# Fitting a minibinder to the edge of a DUF3558 protein

A glycine has no side chain to offer, yet one lay at the heart of this binding site. It belonged to a strand of the target, a DUF3558 domain-containing protein from Alphaproteobacteria, and its backbone paired with that of a 63-residue minibinder.

Target sequence: MMKLTAIVAAFAALGMAGCQPAPVVAADGPAPAPAPAGPQTTTAFGVAFDHAAGLGTRPCDGDMPRCTILFDPAAEAYMRDLLTVQVHDGPLETVAAAEAGFERNAEGRLMTTYGRFEPVAVEAFEVNGEPGLRAIITCGISDPETGFHAGAGECLWAVVSDGTRSVVISSSGFGNGLEAAEKVVNSIRFAAN

Starting binder: RRRRKDLEYAEISPVEEGDEVRIIATFYDEDGNVVDVIERTVSVKDEDEFKNAVLEIIREYLA

The two are predicted to dock like this:
């Protein structure tokens, strides 16, 4: 019975007409808003990104600054939150080191040791003309009482920067967090600022 | 350099079962062989309750 308040409505898609001529000319009373037909864009804290229709956004827990959670209201409670998007001041490599642990090893290769396994190689990429760094790591649940670590799926950690601001994306290890994070990361752009 | 087995590694696999979730914890040795599988079916209302259920499984296994 855990689903009672999580999901309100996913039924609007079929009853709506989406033809959009000149908007003011329509004479009848207001039609219901059309259901989103494809990817939606969220802009927060100067960063825009795309995600599937029907996902929601909310502030991160714990008063984290400039931080947005993307969540799936239709998902089970334990996998509802898909990822976070957090904006930091600073250039790419500074923020990537501080926030994602992306650091160069003795051979100069960019690596991360976050996760419980061998260091993972960090991949350089570009999105909408901006440089980024990313890695797929094993998420973990750590028990401070026993010191034990358990793998809890795979996470995408990514950082994209315009040179003075950097956005950090980190996915949940459960549900569709990784899939959603791929879409968000591949659509990152810095809005007007 | 550390191998996963030196940390008494486990993999957590949730499986939806109606209004509940079956949590499958698979414990691995240093060579990556499965040495045990613990399953618990729980009703959880959020991610925090899920994480606590996982920790409970781990603590019981290690006791």

The glycine was G151, hydrogen-bonded to A10 and I12 on the binder's first strand. The binder's helix lay across target residues Y78, F174, I141 and F148.

All structures and changes in binding described here were predicted, not measured. Each design was built from, and compared with, the best so far, called the working design.

## Design 1: G18N and E47I

G18N in a loop and E47I on the helix together left the ranking about level. Isoleucine removed a negative charge near the target's D81 and settled against Y78 and F174, while N18 made no steady contact. The chemistry looked reasonable, but these contacts did not explain the lack of gain. Neither substitution was kept.

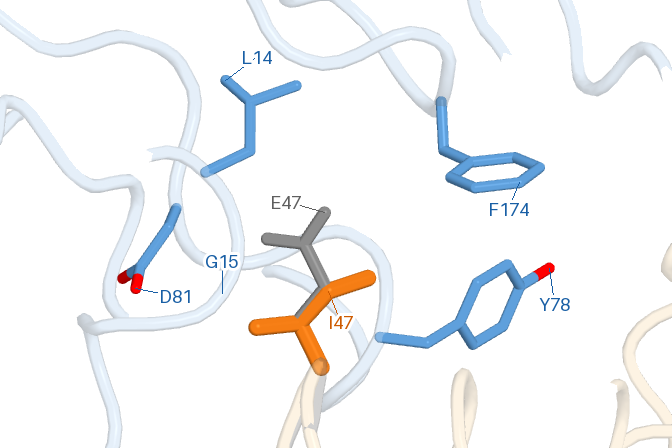
E47I with the old binder laid onto the new pose, showing the old side chain in gray, the new in orange, and target residues including Y78, D81 and F174 in blue. Only one of the repeated predictions is pictured each time, with dashes for its possible hydrogen bonds; the discussion ignores those that don't recur across predictions.

## Design 2: E11W

With E11W on the first strand, the binder ranked far higher. Glutamate had only grazed the target's G151, whereas tryptophan spread across F117, T138, G151, A152 and G153. Glycine and alanine leave the backbone exposed, so this patch probably suited a broad, flat ring. Although binder Y9 lost its contact with target R116, this became the working design.

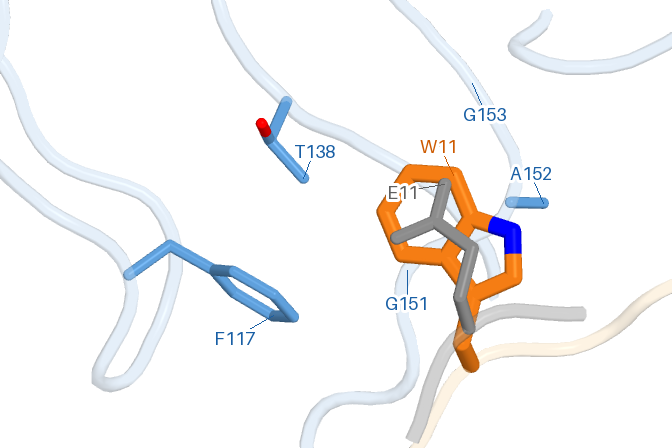
E11W beside target residues F117, T138, G151, A152 and G153.

## Design 3: E8D and G32D

The predicted effect of E8D on the first strand plus G32D in a loop was positive. E8 had brushed the target's R116 and F148; the shorter aspartate rested against R116 and formed a salt bridge with it. Position 32 had no steady target contact before or after. The charge pair was the likelier cause, though neither substitution was tested alone. Both were carried forward.

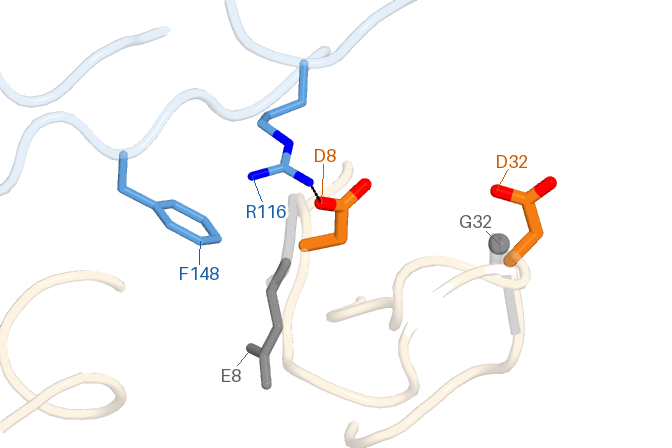
E8D and G32D, with target residues R116 and F148.

## Design 4: F50W

Enlarging a helix aromatic through F50W made little difference to predicted binding. Tryptophan met the target's Y78 and F174 just as phenylalanine had, while binder E47 lost hydrogen bonds to the target backbone at A77 and D81. The larger ring apparently fitted without finding new partners, and F50 stayed.

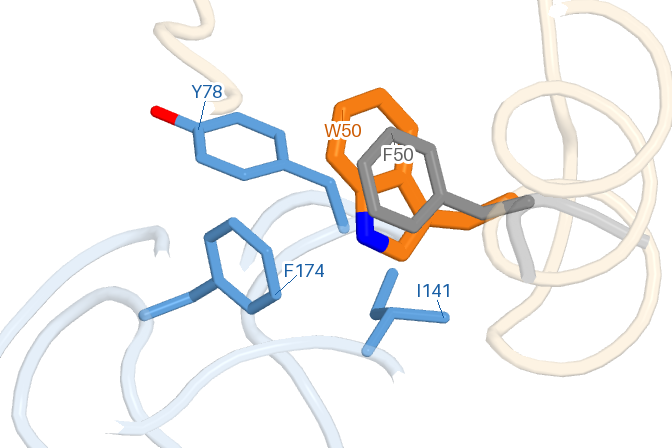
F50W among target residues Y78, I141 and F174.

## Design 5: P14F

P14F, further along the first strand, was predicted to bind more weakly. Proline had nestled against the target's Y78 and F174, but phenylalanine lay against M79 instead, and the contacts of binder V44 and E47 shifted too. The compact proline ring may have fitted this aromatic corner better than a long side chain could. The working design retained P14.

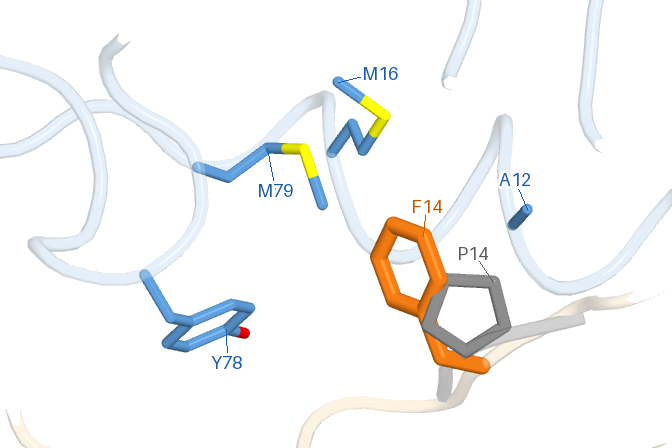
P14F with the old binder laid onto the new pose, and target residues including Y78 and M79.

## Design 6: E47Y

The helix substitution E47Y ranked higher. Glutamate had hydrogen-bonded to the backbone of target D81, at the price of bringing like charges together. Tyrosine gave up that bond, kept the contact with D81 and the backbone bond to A77, and reached Y78 and F174. Elsewhere, binder A10 gained a backbone hydrogen bond to target H149, and binder I12 met F174.

Isoleucine had also removed the charge and touched both aromatics, with no gain in design 1. Tyrosine's ring may therefore have mattered, although that earlier design differed at other positions. Y47 joined the working design.

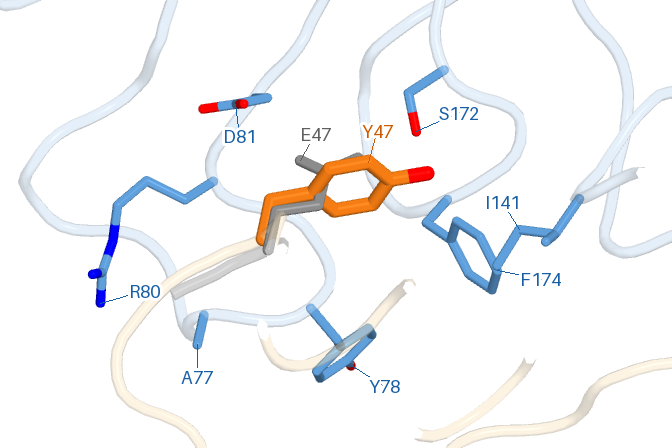
E47Y with target residues including A77, Y78, D81 and F174.

## Design 7: P14F and Y47N

Combining P14F on the strand with Y47N on the helix was far inferior by the score. This time F14 kept proline's target partners, Y78 and F174, and added M79. N47 hydrogen-bonded to the backbone of Y78 but lost tyrosine's packing against Y78 and F174. That loss plausibly added to the penalty already seen for P14F, though the shares could not be separated. Both were discarded.

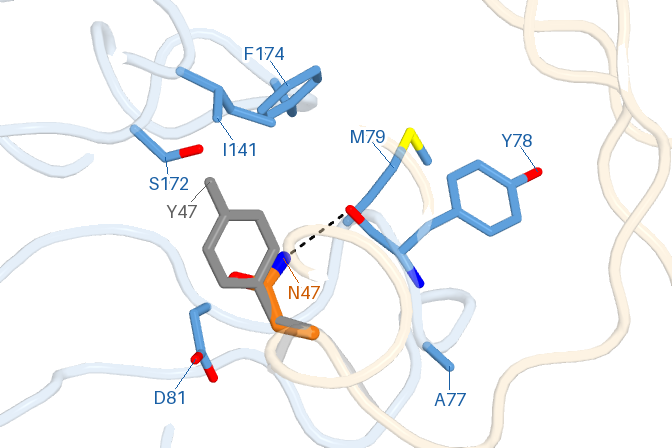
Y47N with target residues including A77, Y78, D81 and F174.

## Design 8: D48E

D48E, which lengthened an acidic side chain on the helix, ranked about the same. Aspartate had been near the target's D81, and glutamate ended up near the target's D61. One like-charge pairing seemed simply to replace another, and D48 remained.

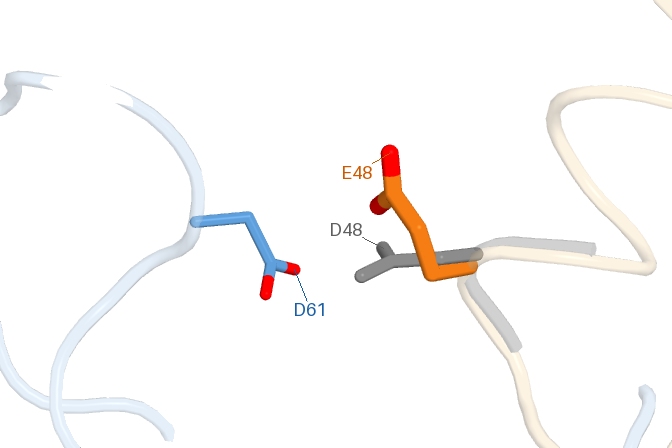
D48E and target residue D61.

## Design 9: I12M

The binder ranked lower with I12M on its first strand. Methionine preserved the backbone bond to target G151 and the contact with A150, but no longer touched F174. Isoleucine branches close to the backbone and favors strands, so the more flexible methionine may have cost both packing and rigidity. I12 was kept.

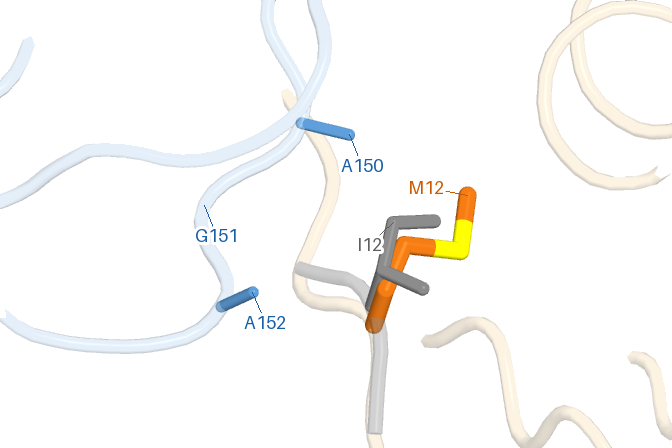
I12M with the old binder laid onto the new pose, beside target residues A150, G151 and A152.

## Design 10: W11I

W11I had a strongly negative predicted effect. At this strand position, isoleucine still reached the target's F117 but lost T138, G151, A152 and G153. Binder I12 also parted from target F174. Read alongside design 2, this suggested that hydrophobicity alone was insufficient and that the breadth of the ring counted. Tryptophan stayed in the working design.

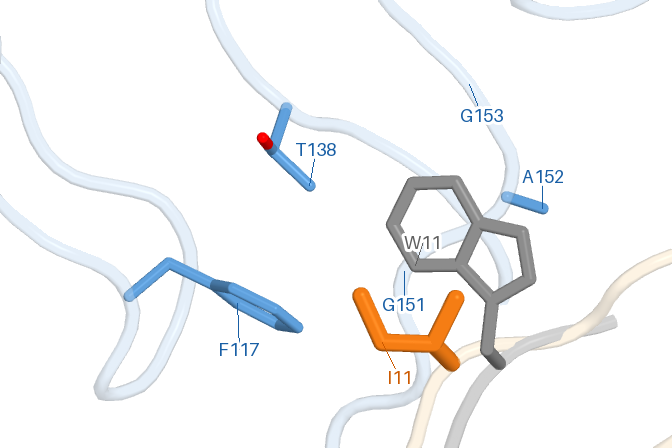
W11I beside target residues F117, T138, G151, A152 and G153.

## Design 11: F50I and V54T

A design carrying F50I and V54T, both on the helix, was predicted to bind much more weakly. I50 held on to the target's Y78 but lost F174. T54 still touched target I141, though with a polar hydroxyl where valine had a methyl group. The backbone bond between binder Y47 and target A77 also disappeared. Either substitution could have eroded the helix's hydrophobic face, and neither was adopted.

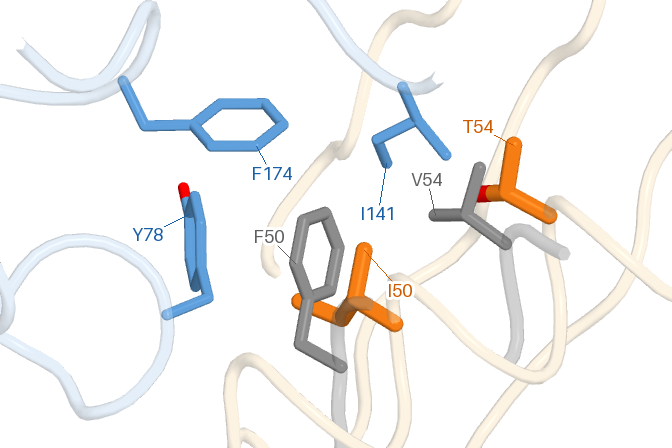
F50I and V54T with target residues Y78, I141 and F174.

## Design 12: K51W

Placing tryptophan on the helix with K51W lowered the ranking. Lysine had touched the target's I141, and tryptophan added G140, A152 and F174. Meanwhile, binder W11 lost target G153, and binder I12 lost F174. The bulky ring may have won its contacts by unsettling the first strand, a reminder that one residue's gains can come at its neighbors' expense. K51 was retained.

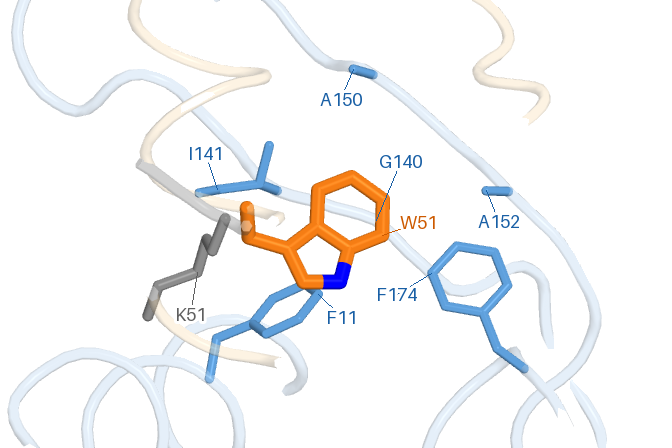
K51W with the old binder laid onto the new pose, and target residues including G140, I141, A152 and F174.

## Design 13: A10K and W11L

The adjacent strand substitutions A10K and W11L ranked far lower. A10 had sat against the target's F148 and A150 while bonding to the backbone of H149 and G151, and W11 had covered the neighboring flat patch. The new binder could not be placed reliably, so its contacts were unknown. A crowded lysine, the missing ring or both might have been responsible. The pair was dropped.

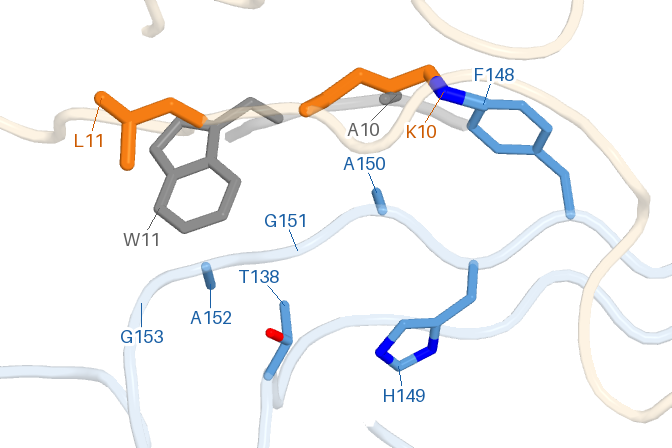
A10K and W11L with target residues including F148, H149, A150 and G151.

## Design 14: K45D

Reversing a loop charge with K45D was essentially neutral by the score. Lysine and aspartate each made a backbone hydrogen bond to the target's R80. A bond through the main chain need not depend on the side chain, which may explain the tolerance. The working design kept K45.

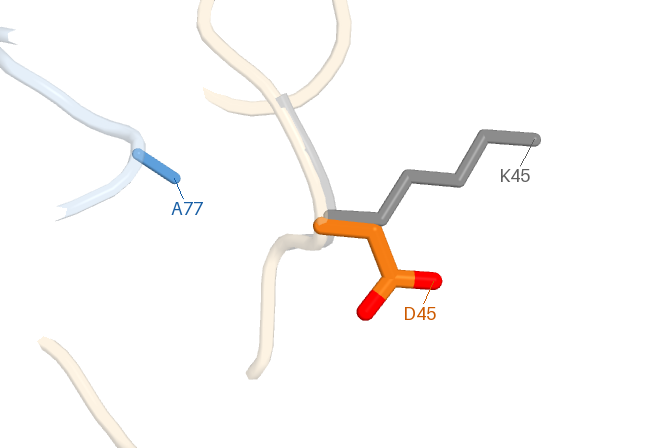
K45D and target residue A77.

## Design 15: R59T

Predicted binding hardly moved with R59T, near the end of the helix. Arginine had formed salt bridges with the target's D143 and E145, whereas threonine only skimmed D143. Salt bridges can be worth little when water competes for the charges, and that may have applied here. R59 stayed.

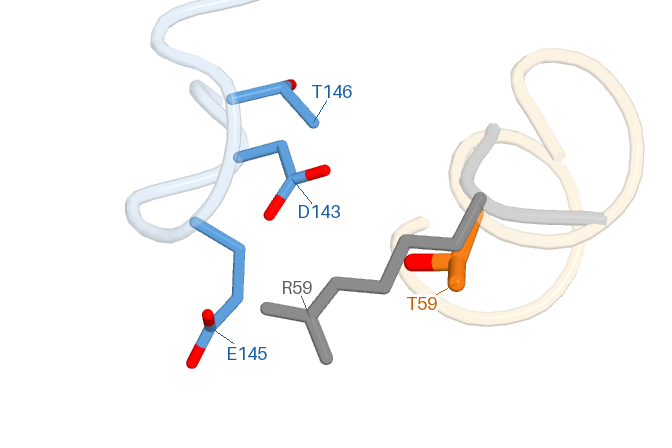
R59T with target residues D143, E145 and T146.

## Design 16: V21E and D46Y

V21E on the second strand, paired with D46Y in a loop, was inferior by the score. Both firmed up glancing contacts, E21 with the target's Y78 and Y46 with its R80. However, binder E16, K45 and Y47 lost their hydrogen bonds to target Y78, R80 and A77, respectively. Those losses may have outweighed the added packing, with no way to tell which substitution caused them. Neither was carried forward.

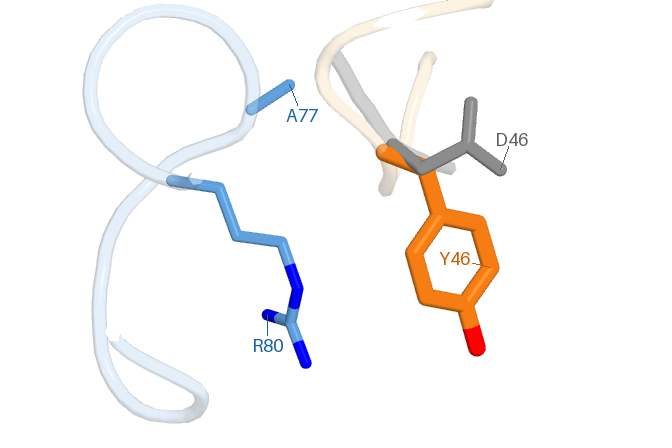
D46Y beside target residues A77 and R80.

## The final design

The best overall was design 6, which carried E8D, E11W, G32D and E47Y. It ranked far higher than the starting binder, and its interface was predicted with confidence.

Final binder: RRRRKDLDYAWISPVEEGDEVRIIATFYDEDDNVVDVIERTVSVKDYDEFKNAVLEIIREYLA

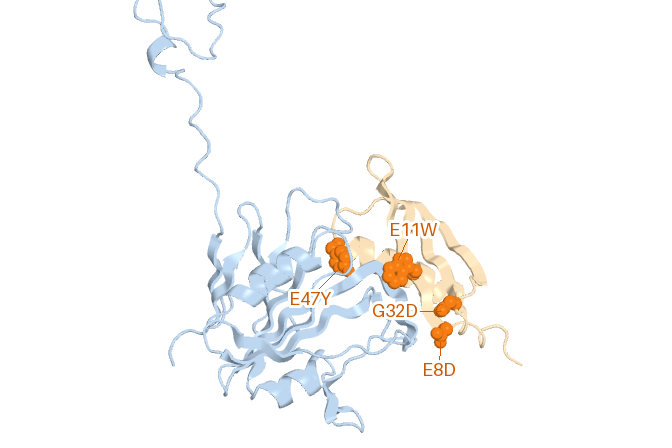
The whole final complex, with the target in pale blue, the binder in pale orange and side chains that differ from the start as orange spheres.

## What this target wants from a binder

The predictions favored a binder strand paired with the target backbone at H149 and G151. Along it, they supported tryptophan at 11, broad enough to cover the target from F117 to G153, and branched isoleucine at 12. Small A10 supplied backbone bonds and acidic D8 reached target R116, though neither position was changed alone.

Around the target's Y78 and F174, the preferred binder residues were compact proline at 14, tyrosine at 47 and probably an aromatic at 50, where phenylalanine and tryptophan ranked alike. Hydrophobic V54, L55, I58 and L62 continued the helix face over target I141 and F148. Binder positions 45, 48 and 59 tolerated the substitutions tried.

The predictions argued against shrinking the ring at 11, using methionine at 12, or adding aromatic bulk at 14 or 51. They also disfavored paired substitutions that made the helix face smaller and more polar, or that disturbed hydrogen bonds to the target's A77 to R80 loop. Extra contact appeared most useful when it left the rest of the interface largely in place.